Engineer: The target is a disulfide oxidoreductase from Bacillota: MMIKKEMLIGDIVRLKPNSIDVLAKFGMGCLGCPSSQMESLEQAAFIHGLDVDKIIDELNKDEQNEEKLNKEKQNKEKQNNEE

The starting antibody Fv, numbered sequentially along each chain, is: VH: EVQLVESGGGLVQPGGSLRLSCAASGFTISQFYFNWVRQAPGKGLEWVGEISREAEGLTTHYAESVKGRFTISRDDSKNSLYLQMNSLKTEDTAVYYCARGFPVLPGDEPYYFFLEPWGQGTTVTVSS VL: DIVMTQTPLSLSVTPGQPASISCKSSQSVVNSNGYDLLNWVLQKPGQSPQRLIYEASNRFSGVPDRFSGSGSGTDFTLKISRVEAEDVGVYYCMQTLELITFGQGTKLEIK

Computed backbone of the complex, before any changes:
Amino acid sequence: MMIKKEMLIGDIVRLKPNSIDVLAKFGMGCLGCPSSQMESLEQAAFIHGLDVDKIIDELNKDEQNEEKLNKEKQNKEKQNNEE
Amino acid sequence: EVQLVESGGGLVQPGGSLRLSCAASGFTISQFYFNWVRQAPGKGLEWVGEISREAEGLTTHYAESVKGRFTISRDDSKNSLYLQMNSLKTEDTAVYYCARGFPVLPGDEPYYFFLEPWGQGTTVTVSS
Amino acid sequence: DIVMTQTPLSLSVTPGQPASISCKSSQSVVNSNGYDLLNWVLQKPGQSPQRLIYEASNRFSGVPDRFSGSGSGTDFTLKISRVEAEDVGVYYCMQTLELITFGQGTKLEIK
Repeated sequence: MMIKKEMLIGDIVRLKPNSIDVLAKFGMGCLGCPSSQMESLEQAAFIHGLDVDKIIDELNKDEQNEEKLNKEKQNKEKQNNEE
Repeated sequence: EVQLVESGGGLVQPGGSLRLSCAASGFTISQFYFNWVRQAPGKGLEWVGEISREAEGLTTHYAESVKGRFTISRDDSKNSLYLQMNSLKTEDTAVYYCARGFPVLPGDEPYYFFLEPWGQGTTVTVSS
Repeated sequence: DIVMTQTPLSLSVTPGQPASISCKSSQSVVNSNGYDLLNWVLQKPGQSPQRLIYEASNRFSGVPDRFSGSGSGTDFTLKISRVEAEDVGVYYCMQTLELITFGQGTKLEIK
């Protein structure tokens, strides 16, 4: 599932546990606070002076790689079945 | 690389005391809760206790089997957690793990969706 | 305390065959927002526990898709569609709604 800037911090953490450490490395503070969990990623990035597009790219990096690997596996399977 | 590493295990006599440490690396512990979990030889996992973070007053909770004997603490300046074990019994013999919890605070009692990461464990043997 | 009960406690499976593990809680593990706070962890021989599934059915990153979790409320199931040699170990369910409690564990072996 791809993370979007409109998603709430609390929902992002629930959907992608690894996002906690990514967001902290970009300089987002107090990720476990109730108020932070109710902010969108875009709102939080603005408050902290961060580039939301860079954060989104990092958060979605694994899904983009998994999509590429799955397409490669499907192509190999089609190739094998056609022989 | 997010890691937890336990240390301080060893052999101790019944009635003795031992202090375990859990050192965090790759992240700072200030936003997280932590749990100690133990495993007796050939047995399953048993929750020992939890500690909240400074923002929630460093509150602790313990399993009934260790309450009054074990104390969990943390030192955020050292990025470390501790388990002080007093009045040790042979049934406290186990591998002790620490595990990180990210609290969700929609109400009065926090909860976790998961515990991650887990440390590799440190062995405590209570034997005469 | 919420008691977690796993069945079976031991399971021996031919490689490539499915496996299924049941976990039942003594009371609901659903929070006020409707989330099932039920986890599955795997402890491989000689290793510390590692995460597999959270919120009853969500796989952690890096967990193979042959692992699937299902159920809600008090009844939960972990399924492995095709058991591989690397899947051996002890599987625990774990609730995180009210402190933390574990099931007794299910030892998975290859026969």

Analyst: All structures and binding outcomes here are computed, not measured.

Engineer: VH F114 rests against target P17 and I20, and VL E55 forms a salt bridge with target R14. Is VH F114->M with VL E55->W beneficial, detrimental or neutral?

Analyst: Detrimental, by prediction. The mutant has no reliable docked arrangement. Losing the ring or the charge pair could be responsible.

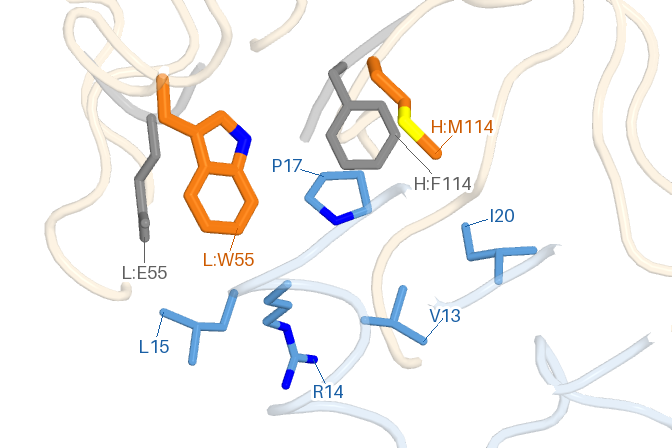
VH F114->M and VL E55->W near target V13, R14, L15, P17 and I20, with old side chains gray, new ones orange and target residues blue. These views use one predicted model apiece and draw its polar contacts as dashes; only those that persist from model to model count as bonds in the text.

Engineer: VH Y112, in CDR-H3, has no steady target contact. I'm deciding whether to order Y112->I. Does it bind better or worse than the running best?

Analyst: Far better in predicted binding, so it is carried forward. I112 makes no steady contact either, but neighboring VH F113 gains packing on target V13. The effect is probably indirect, through the loop's shape.

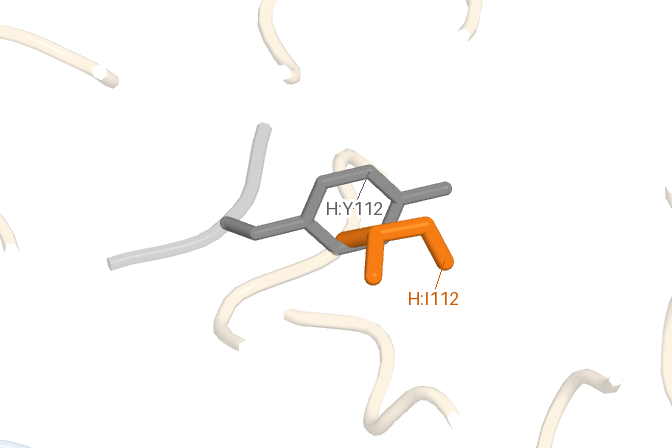
VH Y112->I, with no target residue close enough to draw.

Engineer: VH F102 lies against target V13, I20, L31 and G32, and VH F114 against P17 and I20. True or false: F102->L with F114->L binds less tightly than the running best.

Analyst: True, predicted binding is far weaker, and no dependable pose emerges. Leucine is still hydrophobic, so ring size or shape may matter at one or both positions.

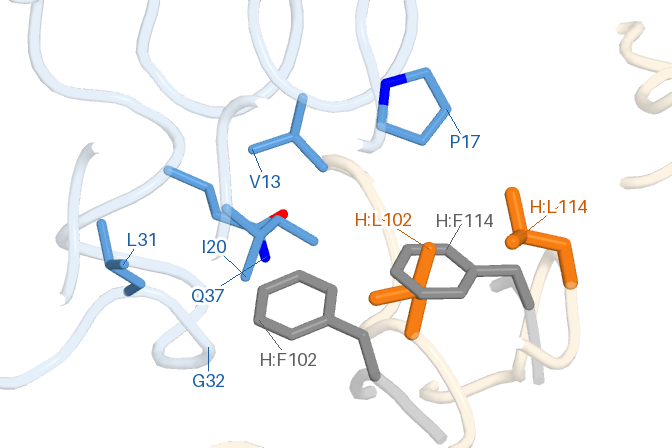
VH F102->L and F114->L near target V13, P17, I20, L31 and G32.

Engineer: VH L105 covers target G32, C33 and P34. VL Y54, in the framework, hydrogen-bonds to the target's R14 backbone and packs against P17. Does VH L105->T with VL Y54->V leave binding unchanged?

Analyst: No, modelled binding goes down. T105 only grazes its old partners, and V54 just brushes P17, without the hydrogen bond. Both shorter side chains seem to lack reach.

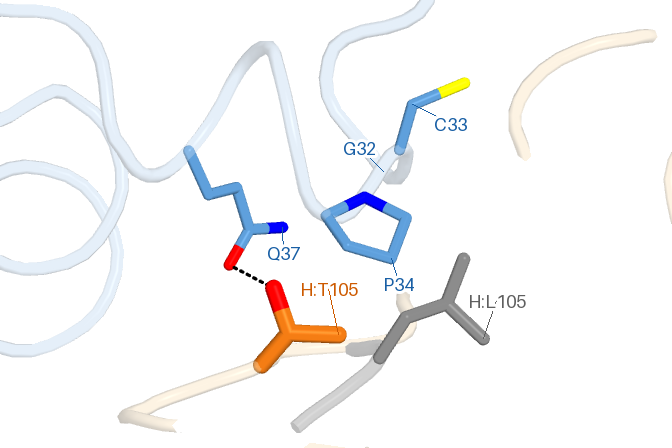
VH L105->T beside target G32, C33, P34 and Q37.

Engineer: VH Q31, in CDR-H1, hydrogen-bonds to the target backbone at M28, C30 and L31 and packs against G29 and L31. VH F113 contacts target V13, R14 and P17. What is the net effect of Q31->G with F113->L?

Analyst: A large predicted loss, with no trustworthy placement. Glycine removes a hydrogen-bonding side chain and leucine removes a ring, but this pair cannot apportion the blame.

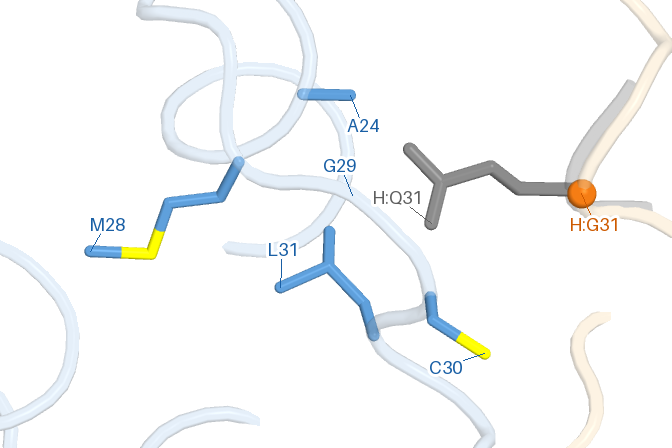
VH Q31->G, laid onto the earlier design's pose, near target M28, G29, C30 and L31.

Engineer: VL Y35, in CDR-L1, both hydrogen-bonds to and packs against target R14. Is the Y35->Q mutant a stronger binder than the running best?

Analyst: No, it is predicted to be far weaker, and its pose is uncertain. Glutamine can still hydrogen-bond, which suggests that the arginine needs tyrosine's flat ring or its reach.

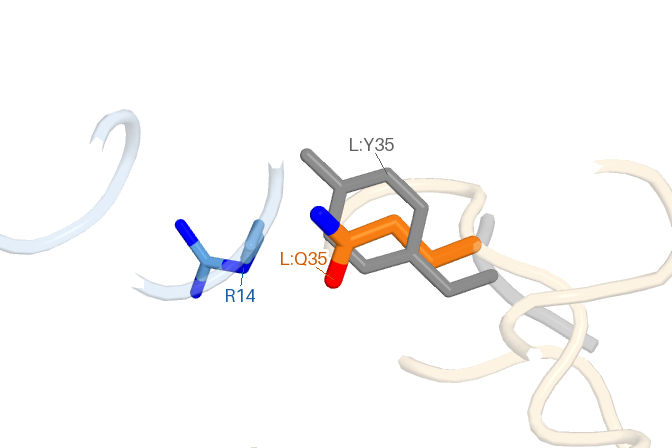
VL Y35->Q beside target R14.

Engineer: VH R53, in CDR-H2, grazes target G32 and C33, while VH F114 sits on P17 and I20. Which label fits R53->D with F114->D: beneficial, detrimental or neutral?

Analyst: Detrimental in the model. Neither aspartate holds a contact, although VH Q31 gains packing on target C30 and the VH P103 backbone bonds to target Q37. A charge probably suits the nonpolar P17 and I20 poorly, but R53->D may contribute.

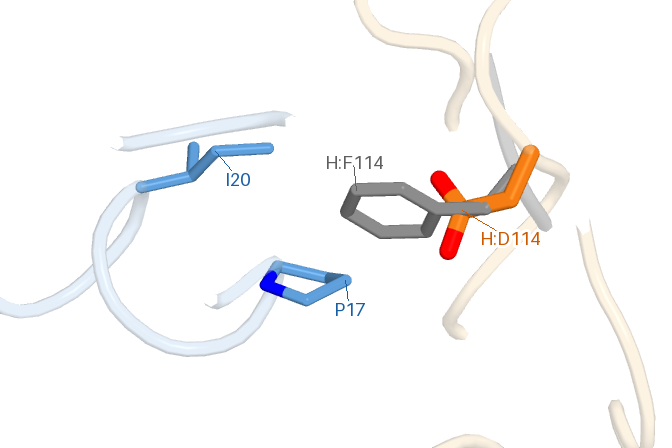
VH F114->D beside target P17 and I20.

Engineer: VH V104, in CDR-H3, only brushes target Q37. If I order V104->T, should I expect better or worse binding?

Analyst: Expect far worse. No reliable pose is found, and so slight a contact doesn't explain the drop. Threonine is nearly valine's shape, so the added polarity may disturb the loop.

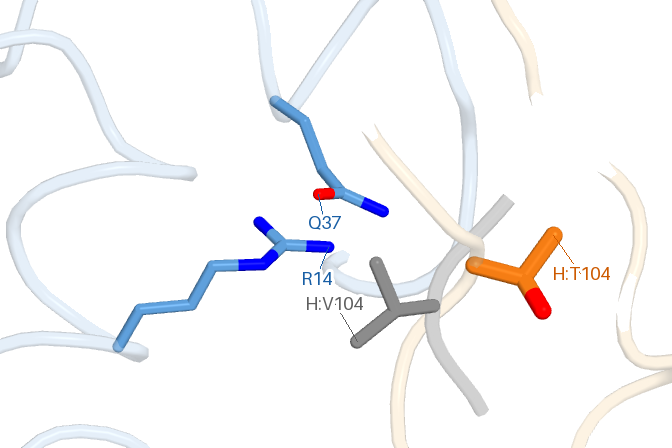
VH V104->T near target R14 and Q37.

Engineer: At that same position by target Q37, true or false: VH V104->Q binds less tightly than the running best.

Analyst: True, far less tightly by prediction, again without a settled pose. Polar replacements of different sizes both fare badly, so valine may support the loop through its hydrophobic character.

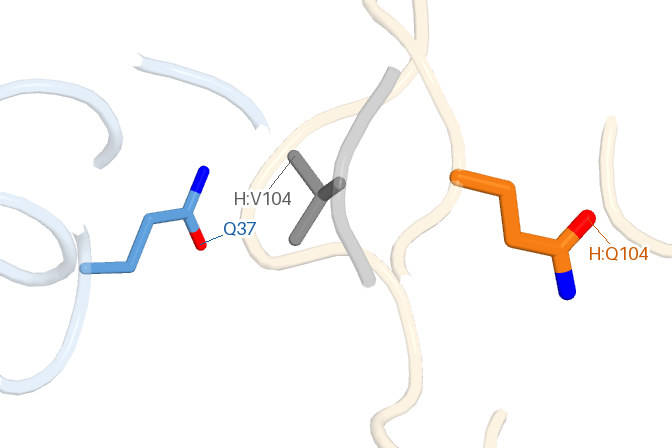
VH V104->Q, laid onto the earlier design's pose, near target Q37.

Engineer: VH Q31 bonds to the backbone of target M28, C30 and L31. Does Q31->G alone leave binding unchanged?

Analyst: No, computed binding falls sharply. Glycine merely grazes target G32, and a new contact between VH V2 and target D21 doesn't compensate. The glutamine amide likely anchors this target loop, and removing it is costly even with VH F113 intact.

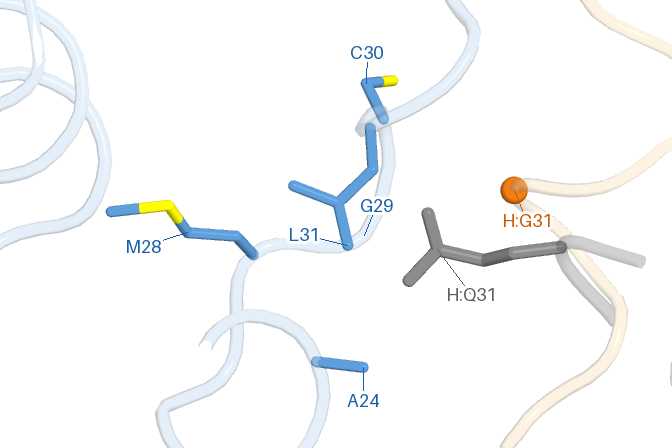
VH Q31->G near target M28, G29, C30 and L31.

Engineer: VH F102 nestles among target V13, I20, L31 and G32. What is the net effect of F102->E?

Analyst: A large loss in predicted binding, with no convincing pose. Glutamate would probably have to shed water to enter this nonpolar patch, with no opposite charge there to repay the cost.

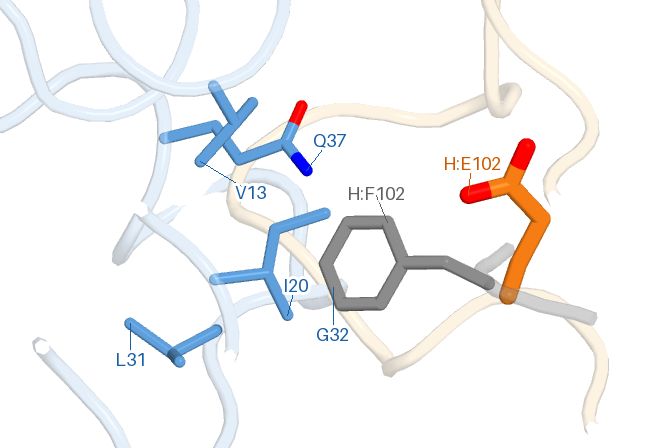
VH F102->E, laid onto the earlier design's pose, near target V13, I20, L31 and G32.

Engineer: VL Y54 bonds to the target's R14 backbone and leans on P17. Is Y54->I a stronger binder than the running best?

Analyst: No, it is modelled as weaker. Isoleucine keeps the P17 packing but loses the backbone bond. Hydrogen bonds from VL Y35 to target R14 and VL R51 to target N18 also disappear. Tyrosine's hydroxyl, which the earlier valine also lacks, may help align this network.

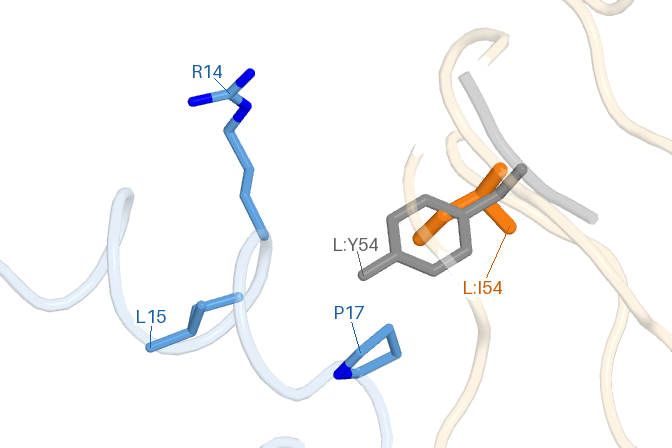
VL Y54->I near target R14, L15 and P17.

Engineer: VH L58, in CDR-H2, has no steady contact, and VH L105 lies over target G32, C33 and P34. Is L58->S with L105->W beneficial, detrimental or neutral?

Analyst: Beneficial by prediction, and both mutations join the running best. W105 packs against C33 and P34 and hydrogen-bonds to the G32 backbone, while its own backbone bonds to target Q37. VH R53 now bonds to the G32 backbone too, and packs against G32 and C33. Tryptophan's broad ring and NH donor plausibly suit this exposed backbone, though neither mutation is tested alone.

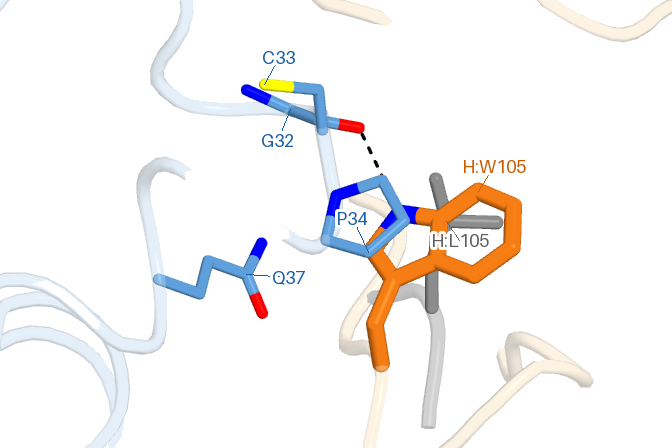
VH L105->W beside target G32, C33, P34 and Q37.

Engineer: VH F113 touches target V13, R14 and P17. I'm considering ordering F113->I. Is it better or worse than the running best?

Analyst: Neither, predicted binding is about the same, so F113 stays. Isoleucine keeps only P17, and VH F114 loses its packing. VH L115 gains target I20, and VH W105 trades packing on C33 for Q37. The new contacts may offset the losses.

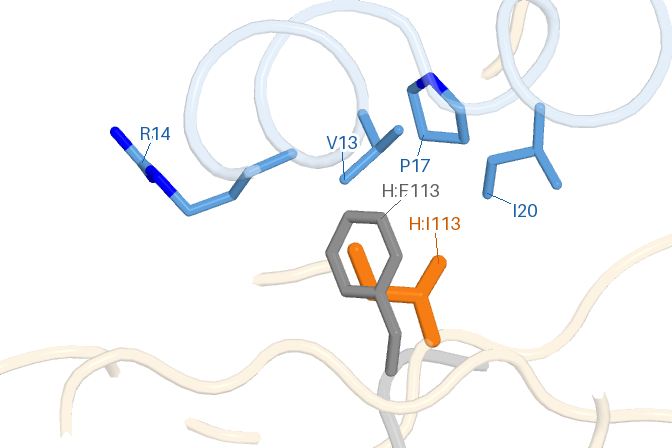
VH F113->I near target V13, R14, P17 and I20.

Engineer: VH Y111, in CDR-H3, just reaches target R14. True or false: Y111->R binds less tightly than the running best.

Analyst: True, modelled binding is much weaker. R111 holds no steady contact, VH R53 loses its bond and packing with target G32, and VH P103 also leaves G32. Repulsion from R14, or loss of the ring's support, may shift the loop.

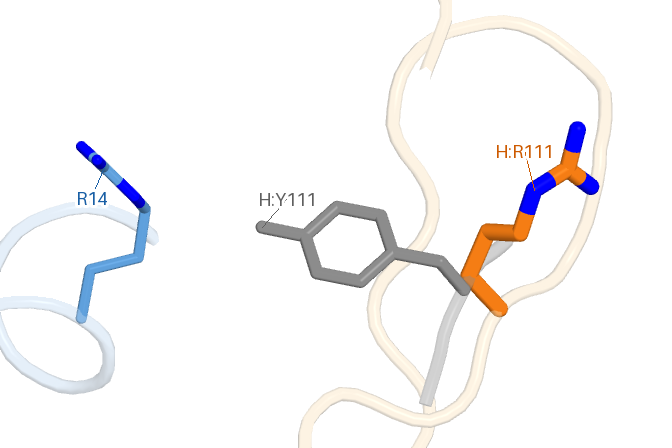
VH Y111->R near target R14.

Engineer: VH F113 spans target V13, R14 and P17, and VL Y35 bonds to and lies against R14. Does VH F113->Y with VL Y35->T leave binding unchanged?

Analyst: No, predicted binding drops steeply. Y113 retains only R14, which T35 scarcely reaches. Contacts from VH R53 to target C33, VH P103 to G32 and VL R51 to N18 also go. The Y35->Q result makes losing VL Y35 a likely cause, but F113->Y isn't cleared.

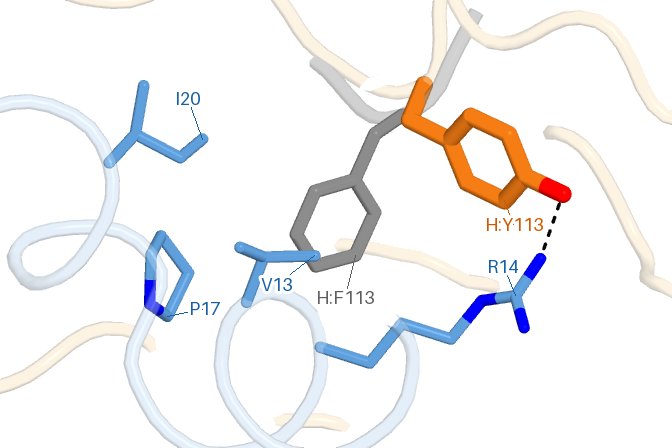
VH F113->Y near target V13, R14, P17 and I20.

Engineer: VL D36, in CDR-L1, makes no lasting target contact. What is the net effect of D36->N?

Analyst: Essentially none is predicted, so D36 stays. Asparagine makes no steady contact either, suggesting that this charge matters little.

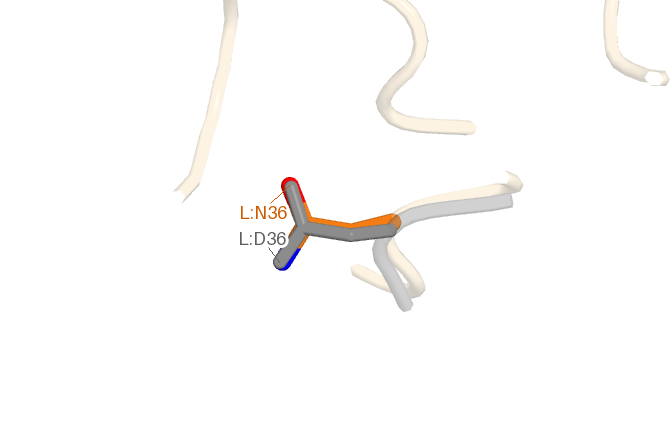
VL D36->N, with no target residue close enough to draw.

Engineer: Which design is best overall?

Analyst: The one carrying VH Y112->I, L58->S and L105->W, predicted to bind far better than the start: VH: EVQLVESGGGLVQPGGSLRLSCAASGFTISQFYFNWVRQAPGKGLEWVGEISREAEGSTTHYAESVKGRFTISRDDSKNSLYLQMNSLKTEDTAVYYCARGFPVWPGDEPYIFFLEPWGQGTTVTVSS VL: DIVMTQTPLSLSVTPGQPASISCKSSQSVVNSNGYDLLNWVLQKPGQSPQRLIYEASNRFSGVPDRFSGSGSGTDFTLKISRVEAEDVGVYYCMQTLELITFGQGTKLEIK

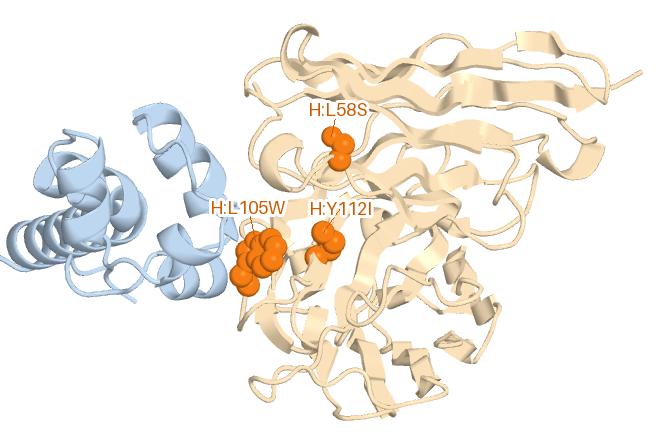
The whole final complex, with the target pale blue, the binder pale orange and side chains that differ from the start as orange spheres.

Engineer: What does this target want from a binder?

Analyst: The predictions favor aromatic rings at VH 102 and 114 over the target's nonpolar V13, P17, I20 and L31, with phenylalanine or isoleucine at VH 113. Along target G29 to P34, they favor side chains that both pack and hydrogen-bond to backbone: VH Q31, R53 and W105. Target R14 is held by tyrosines at VL 35 and 54 and a salt bridge from VL E55, while VH R100 pairs with target D21.

Positions with little or no contact matter too, with VH V104, Y111 and I112 preferred. The predictions argue against acids facing the nonpolar patch, polar residues at VH 104, arginine at VH 111, and trimming VH Q31 or either VL tyrosine.